The target is a DUF2624 domain-containing protein from Peribacillus.

Target sequence: MKLFETIINMKINRMSTDELLSIGGQYGIQISRQQGNQIVQLLRGKNINIFNESERNKLLAQIAQICNPTTAKQVESIFKQLTNT

Starting antibody Fv, numbered sequentially along each chain: VH: DVQLQESGPSLVKPSQTLSLTCSVTGDTFPLDATSWIRKFPGNRLEYMGFVRLLGRTNYNPSLKSRISITRDTSKNQYYLDLNSVTTEDTATYYCANSGFKYWGQGTLVTVSA VL: DIVLTQSPATLSVTPGNSVSLSCRASQSVNDYLHWYQQKSHESPRLLIKYADDRASGIPSRFSGSGSGTDFTLSINSVETEDFGMYFCQQLYSFPWTFGGGTKLEIK

Here is the predicted structure of the unmutated complex.
């Protein structure tokens, strides 16, 4: 796993709800604090590798359930921009 | 912890470009953008804009034709350029992290002939 | 742009008394509202995140409430160190605007 990917995964797995909401706002994504809490619970301590397609798709499906499909597509679009995929 | 510090000239002449640097140290996060904010005389705060990791920017529409924010990821520095300044651009300029918990100490820029 | 109207513009209080500061948004910002304290010659200090979540290191005498368009910062038993400017900021709709501020001063 590349160093960049390791840094991203580490931050995502320890990110607070406030950090999640703040970063989301930079990308025009507004979710409720309750939705943010639920997403953080999916991430914290789970050692998720967002760069693994299977793990990422599972996470995106959970985000669609917690928020809505549009928000999940926005998150997927951000990932594709950052990885040129 | 994150530390931010603004640097640049304290005096700029009208019609010139105001150029500032924000240096960021500490526990940084690649996806976390650094913001620029200014405080005018009379205590009015204005959010100016930010630049994200891949160079995507978001600028306050009030500044859109005059503002440029860039970053150097290797130096962890962010640069503000504000073109065609007038005395109305006299303000204290701050940089802050995206959560607004960490702010630089601010730098006063006076625009005067 | 979302306009934030803070009131009162100036609030005079005797130390030990409690106060409430108001921030009203021109349209809903849900709970995407922060409160800051700024003393002379200092950077803004984040007090309250997302309407009611006290930032780390902030004394418990500070609290926030509200959602949508009407928000309140409460300071229970004001101390002499609390005098200064207070600002609200919305982070719901870009550009992320600030209120005009409330000056808290000694009576």
């Amino acid at each position: 796993m590349k160093l960049f990917e390791t840094i991203i995964n580490m931050k995502i797995n320890r990110m607070s709800t406030d950090e999640l909401l703040s970063i989301g706002g930079q990308y025009g994504i507004q979710i409720s604090r309750q939705q943010g809490n639920q997403i953080v619970q999916l991430l914290r301590g789970k050692n998720i590798n967002i760069f693994n397609e299977s793990e990422r798709n599972k996470l995106l499906a959970q985000i669609a359930q917690i928020c809505n499909p549009t928000t999940a597509k926005q998150v997927e679009s951000i990932f594709k921009q950052l990885t040129n995929t | 912890d994150v530390q931010l510090q603004e640097s640049g000239p304290s005096l700029v002449k009208p019609s010139q470009t105001l150029s500032l640097t924000c240096s960021v140290t500490g526990d940084t996060f690649p996806l976390d953008a650094t913001s620029w904010i200014r405080k005018f005389p009379g205590n009015r705060l204005e959010y100016m804009g930010f630049v994200r990791l891949l160079g995507r920017t978001n600028y306050n529409p009030s500044l859109k034709s005059r503002i440029s924010i860039t970053r150097d990821t290797s130096k962890n520095q962010y640069y503000l350029d504000l073109n065609s300044v007038t005395t109305e651009d006299t303000a204290t300029y701050y940089c802050a992290n995206s959560g607004f918990k960490y702010w630089g100490q601010g730098t006063l820029v006076t625009v005067s002939a | 742009d979302i306009v934030l109207t803070q009131s009162p513009a100036t609030l005079s209080v005797t130390p030990g008394n409690s106060v409430s500061l108001s921030c009203r948004a021109s349209q809903s910002v849900n709970d995407y509202l922060h409160w800051y304290q700024q003393k002379s010659h200092e950077s803004p200090r984040l007090l309250i995140k997302y309407a009611d979540d006290r930032a780390s290191g902030i004394p418990s005498r500070f609290s926030g409430s509200g959602s949508g368009t009407d928000f309140t910062l409460s300071i229970n038993s004001v101390e002499t160190e609390d005098f200064g400017m207070y600002f609200c900021q919305q982070l719901y709709s870009f550009p992320w605007t600030f209120g005009g501020g409330t000056k808290l001063e000694i009576k």

Binding was never measured; all structures and outcomes described here are computed predictions.

The first step combined VH L53Y/VL D31A, and predicted binding was weaker than for the starting design. VH Leu53, in CDR-H2, had packed against the target's Phe4, while VL Asp31, in CDR-L1, had grazed its Arg33. (Residues without a VH or VL label belong to the target.) The variant could not be placed reliably, so the added bulk and the lost charge remained only possible causes.

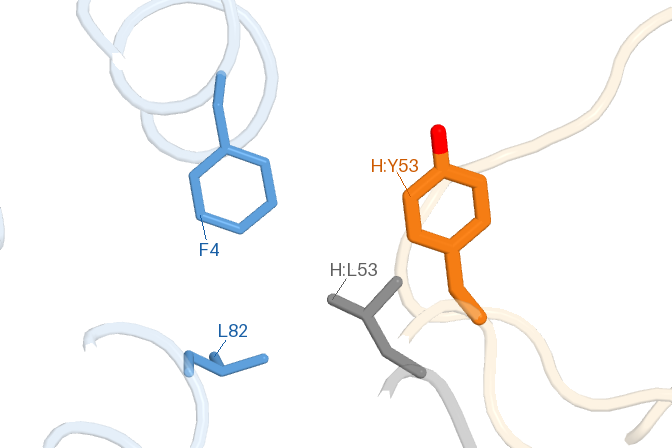
VH L53Y near Phe4 and Leu82, with the old side chain gray, the new one orange and target residues blue. Here and below, any dashes link polar atoms that lie close in one sampled model; the text goes by what most predictions agree on, which may be fewer bonds.

Benchmarked against the starting design, VL D31N/Y32R ranked far lower for predicted binding. VL Tyr32 had rested on Gln30 and Ile31 and hydrogen-bonded to the Ile31 backbone. No dependable pose emerged, but removing an aromatic ring and making CDR-L1 more positive near Arg33 were both plausible liabilities.

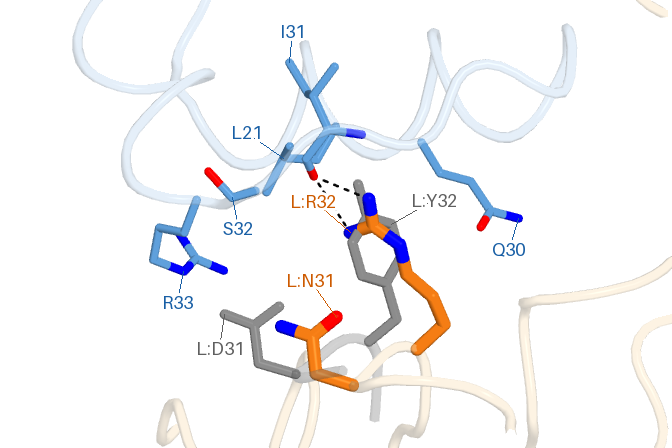
VL D31N/Y32R with target Leu21 and Gln30 through Arg33.

Carrying VH P30I/VL Y92W, the modelled complex appeared far more stable, and this variant became the working design. In CDR-H1, VH Pro30 had packed on Ile7 and Ile8, whereas isoleucine lay against Phe4, a natural partner for a branched hydrocarbon. In CDR-L3, VL Trp92 kept the tyrosine's backbone hydrogen bond and packing with Gln30 while offering a broader ring. Either mutation could have supplied the gain.

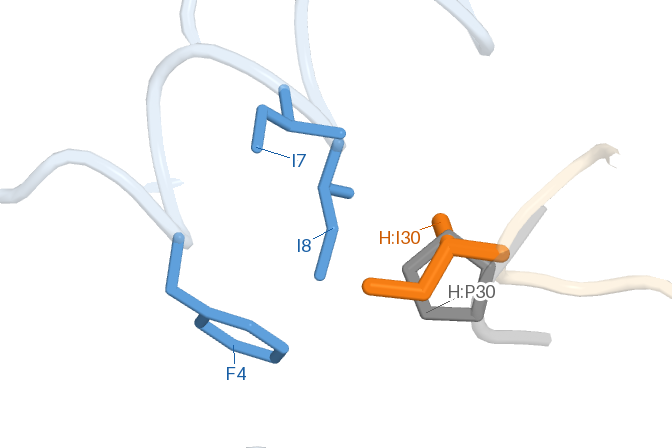
VH P30I with target Phe4, Ile7 and Ile8.

With VH D32Y/VL D31G, predicted binding fell sharply below that of the working design. The two aspartates had only brushed Gln26 and Arg33, respectively, and the model found no convincing arrangement for the variant. Such light contacts explained little, although tyrosine may have crowded the interface and glycine again removed a negative charge near Arg33.

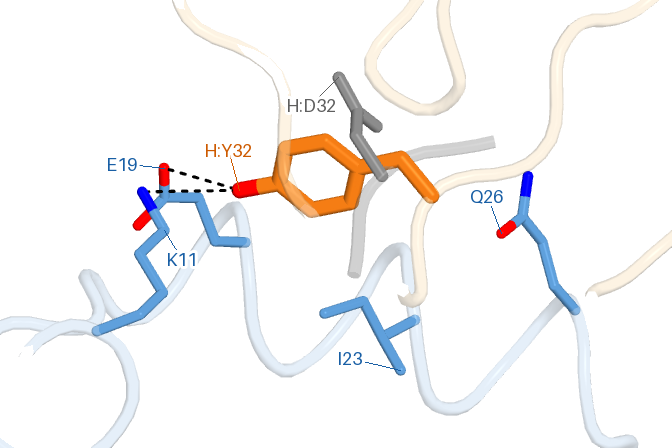
VH D32Y with target Lys11, Glu19, Ile23 and Gln26.

For VL D31E/F94L, predicted binding was stronger, and both mutations were kept. Glutamate carries the charge of aspartate one methylene farther out, and VL Glu31 turned a marginal contact with Arg33 into a salt bridge. VL Leu94, in CDR-L3, just reached Gly25, where phenylalanine had made no lasting contact. VL Tyr32 also gained packing on Leu21, although VH Leu53 and VH Leu54 lost Leu82. The salt bridge was the likeliest contributor, but it was not tested alone.

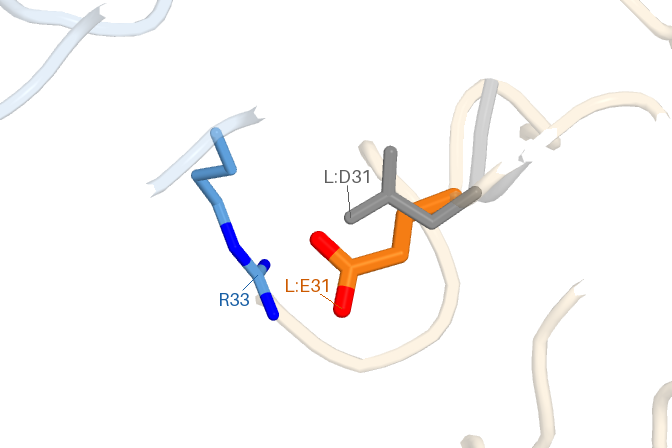
VL D31E with target Arg33.

Set against this working design, VH L31I/VL W92Y ranked far lower for predicted binding. VH Leu31, in CDR-H1, had packed on Ile23, and VL Trp92 on Gln30. Isoleucine branches closer to the backbone than leucine and may have fitted poorly, while tyrosine offered less ring surface. Without a trustworthy pose, neither explanation could be checked.

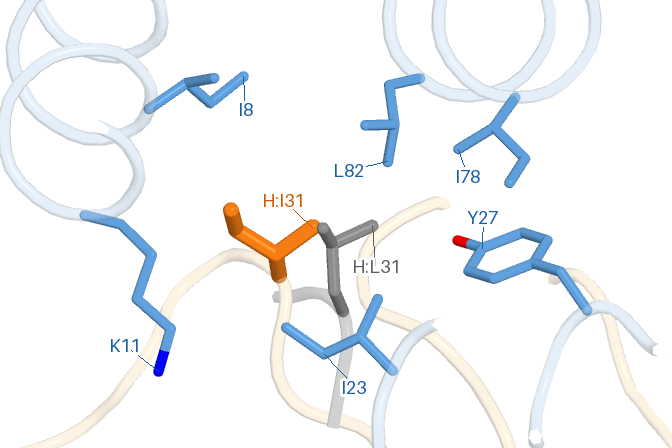
VH L31I with target Ile8, Lys11, Ile23, Tyr27, Ile78 and Leu82.

With VH F50I/S98N, the modelled complex appeared far less stable. VH Ile50, in CDR-H2, still packed on Gln26, as the phenylalanine had. In CDR-H3, VH Asn98 retained the serine's side-chain hydrogen bonds to Ser22 and Gln26 and packed on both, but the backbone bond to Ser22 disappeared. VH Phe29 also lost Ile23, and VH Arg52 its bond to Tyr27. The larger residue at VH 98 may have disturbed the surrounding fit.

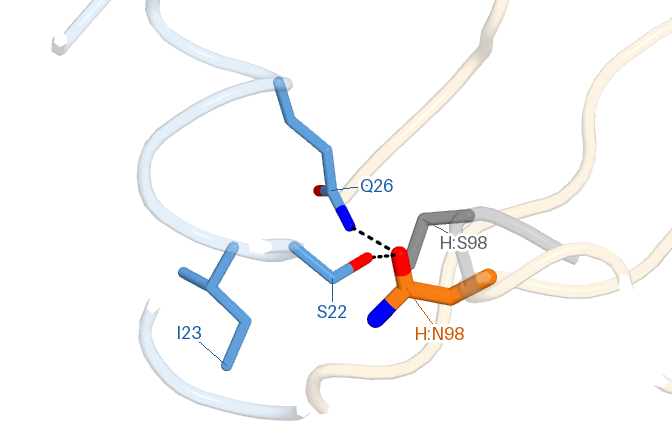
VH S98N with target Ser22, Ile23 and Gln26.

The next step, VH S98G/VL W96Y, moved predicted binding upward and gave a new working design. Glycine gave up all of the serine's hydrogen bonds, and VL Tyr96, in CDR-L3, merely skimmed Gly25 and Gln26, like the tryptophan before it. The gains lay elsewhere: VH Leu31 acquired packing on Ile78 and a backbone hydrogen bond to Tyr27, and VH Asp32 bonded to Gln26, although VH Arg52 lost some contacts. The two smaller residues may have let CDR-H1 settle more favorably.

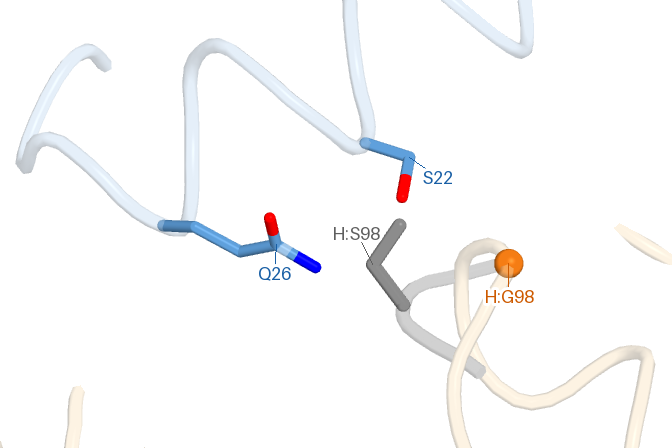
VH S98G with target Ser22 and Gln26.

Binding strength for VL K49N/W92Y was predicted to be lower than for the working design. The framework residue VL Lys49 had formed a salt bridge with Asp18, which neutral asparagine could only pack against. VL Tyr92 made the same kinds of contact with Gln30 as tryptophan, but the bridge from VL Glu31 to Arg33 was lost. Two missing ion pairs offered a reasonable explanation, though the smaller ring may also have mattered.

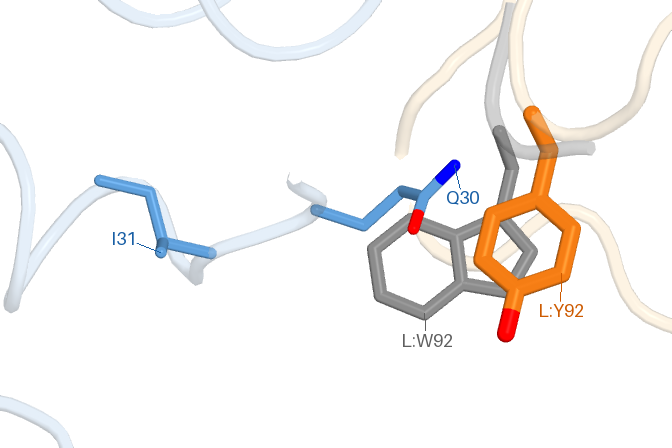
VL W92Y with target Gln30 and Ile31.

Compared with the working design, VH L54V/T57P ranked lower for predicted binding. In CDR-H2, VH Leu54 had packed on Gln81, whereas the shorter valine met Tyr27 and Leu82. Neither threonine nor proline at VH 57 held a contact. VH Leu31 gained Ile8 but lost Ile78, Leu82 and its bond to Tyr27, suggesting that the new packing came at a neighboring loop's expense.

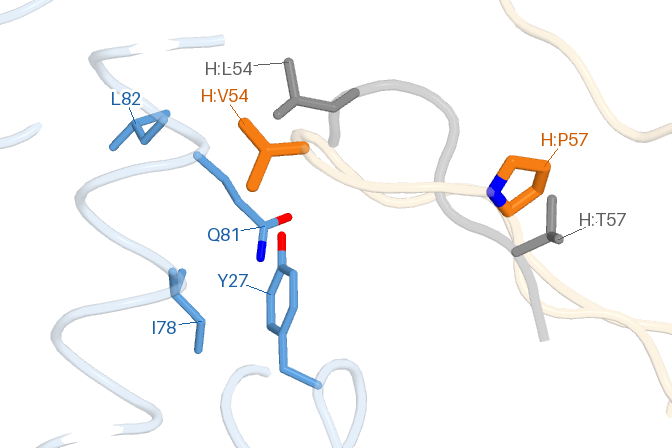
VH L54V/T57P with target Tyr27, Ile78, Gln81 and Leu82.

Carrying VH L54V/R56K, the modelled complex appeared less stable than that of the working design. Valine now touched Tyr27, Gln81 and Leu82, while neither basic residue at VH 56 engaged the target steadily. VH Leu31 again lost Ile78 and the Tyr27 bond, and also Ile23. This recurrence pointed toward the shared valine, even though it had more partners than leucine.

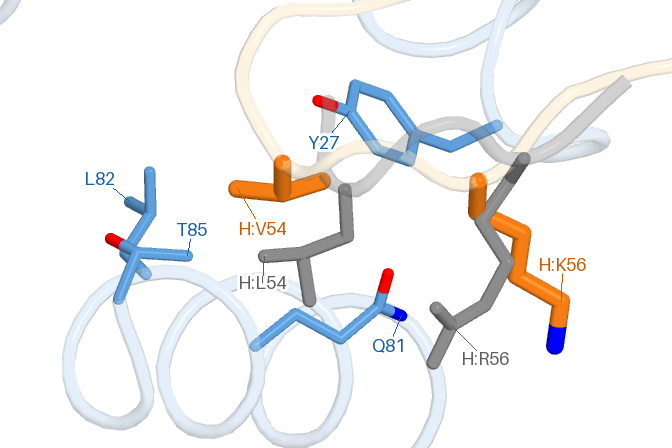
VH L54V/R56K with target Tyr27, Gln81, Leu82 and Thr85.

With VH G99L/VL Y50R, predicted binding dropped steeply. In CDR-H3, VH Gly99 had scarcely reached Ser22, whereas leucine pressed on Ser22, Ile23 and Gln26. In CDR-L2, VL Arg50 kept the tyrosine's packing on Asp18 and Leu21 and added a salt bridge to Asp18, but lost a hydrogen bond to the Ser22 backbone and brought positive charge close to Arg33. Repulsion, crowding or both may have outweighed the added contacts.

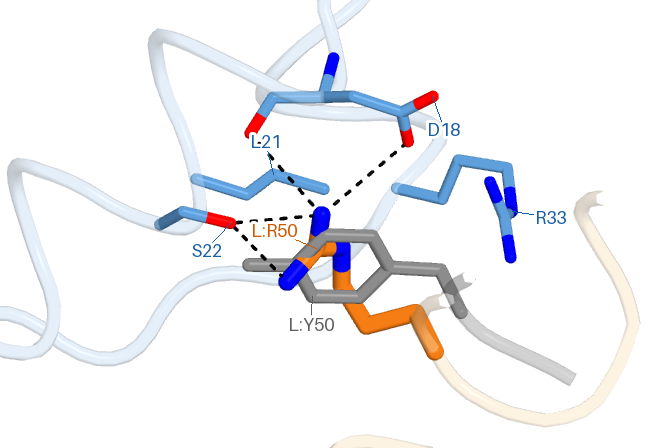
VL Y50R with target Asp18, Leu21, Ser22 and Arg33.

For VH L53F/F100Y, predicted binding was far weaker. VH Leu53 had by now come to lie against Gln81 and Leu82, and phenylalanine retained only Leu82. Neither ring at VH 100, in CDR-H3, made a steady contact. VH Leu31 lost Ile23, Ile78 and the Tyr27 bond. Together with the earlier tyrosine, this suggested that VH 53 accommodated aromatic rings poorly, although neither was tried alone.

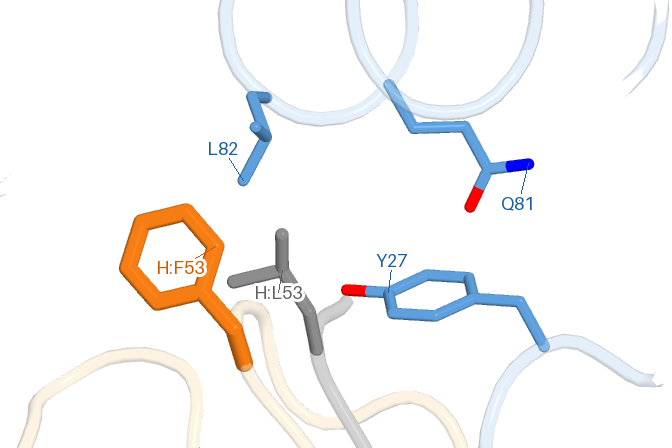
VH L53F with target Tyr27, Gln81 and Leu82.

Benchmarked against the working design, VH T34A/L54V ranked far lower for predicted binding. The binder shifted on the target: VH Val54 met Phe4 and Leu82 instead of Gln81, VH Phe29 lost Ile23, and VH Ile30 lost Phe4 and Ile8. New hydrogen bonds to Gln26 from VH Arg52 and VH Arg56 apparently did not compensate. Neither residue at VH 34 held a target contact, so any effect there was probably indirect, through support of CDR-H1.

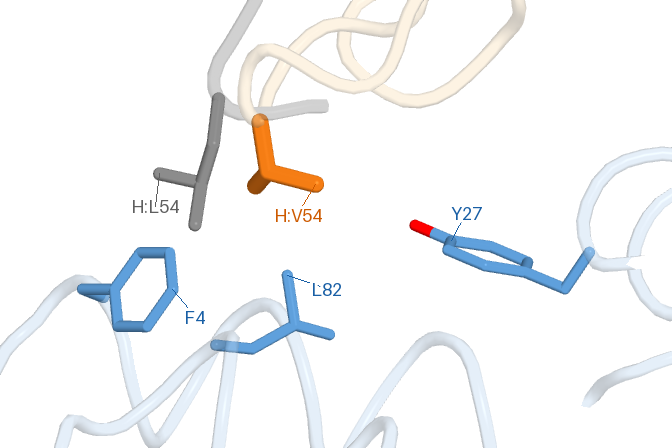
VH L54V with target Phe4, Tyr27 and Leu82, the old binder superposed on the new pose.

With VH L53E/VL Y32F, the modelled complex appeared far less stable. VH Glu53 traded packing on Gln81 for a hydrogen bond to Tyr27, placing a charge beside nonpolar Leu82. VL Phe32 still packed on Leu21 and Ile31 but, lacking a hydroxyl, lost the bond to the Ile31 backbone. VH Leu31 once more lost Ile78 and its Tyr27 bond. Both mutations plausibly contributed.

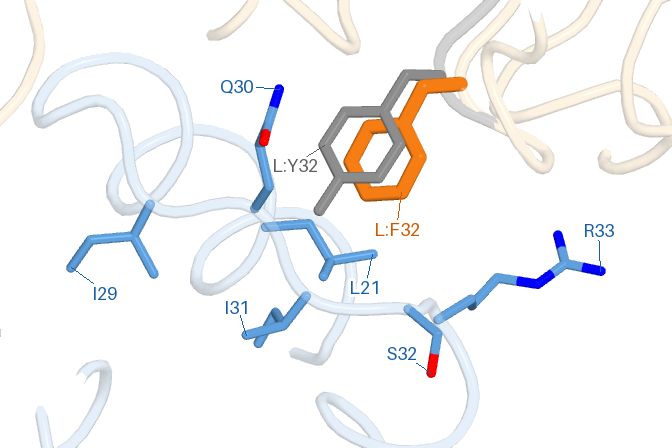
VL Y32F with target Leu21 and Ile29 through Arg33.

The best design overall therefore carried VH P30I/S98G and VL D31E/Y92W/F94L/W96Y. Its interface was modelled with confidence, and its predicted binding was far stronger than at the start.

Final sequence: VH: DVQLQESGPSLVKPSQTLSLTCSVTGDTFILDATSWIRKFPGNRLEYMGFVRLLGRTNYNPSLKSRISITRDTSKNQYYLDLNSVTTEDTATYYCANGGFKYWGQGTLVTVSA VL: DIVLTQSPATLSVTPGNSVSLSCRASQSVNEYLHWYQQKSHESPRLLIKYADDRASGIPSRFSGSGSGTDFTLSINSVETEDFGMYFCQQLWSLPYTFGGGTKLEIK

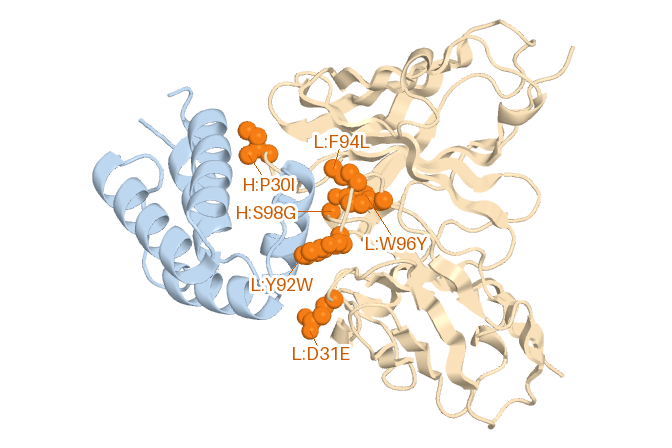
The final complex, with the target pale blue, the binder pale orange and the mutated side chains shown as orange spheres.

The predictions favored nonpolar side chains on the target's hydrophobic helical surface: VH Phe29 on Lys11 and Ile23, VH Ile30 on Phe4 and Ile8, and VH Leu31 among Ile23, Tyr27, Ile78 and Leu82, with leucines at VH 53 and 54 beside Gln81. Gln26 took hydrogen bonds from VH Asp32, VH Ala33 and VH Arg52 and packing from VH Phe50, while glycines suited VH 98 and 99.

On the light chain, they favored complementary charges, with VL Glu31 and VL Asp52 facing Arg33 and VL Lys49 facing Asp18. Tyrosines at VL 32 and 50 combined packing on Leu21 with hydrogen bonds to the target backbone, and tryptophan at VL 92 covered Gln30.

With the caveat that mutations always came in pairs, the predictions argued against positive charge near Arg33, larger residues at VH 98 and 99, aromatic or acidic residues at VH 53, and valine at VH 54. New contacts were generally a poor trade when they loosened the hydrophobic packing of CDR-H1.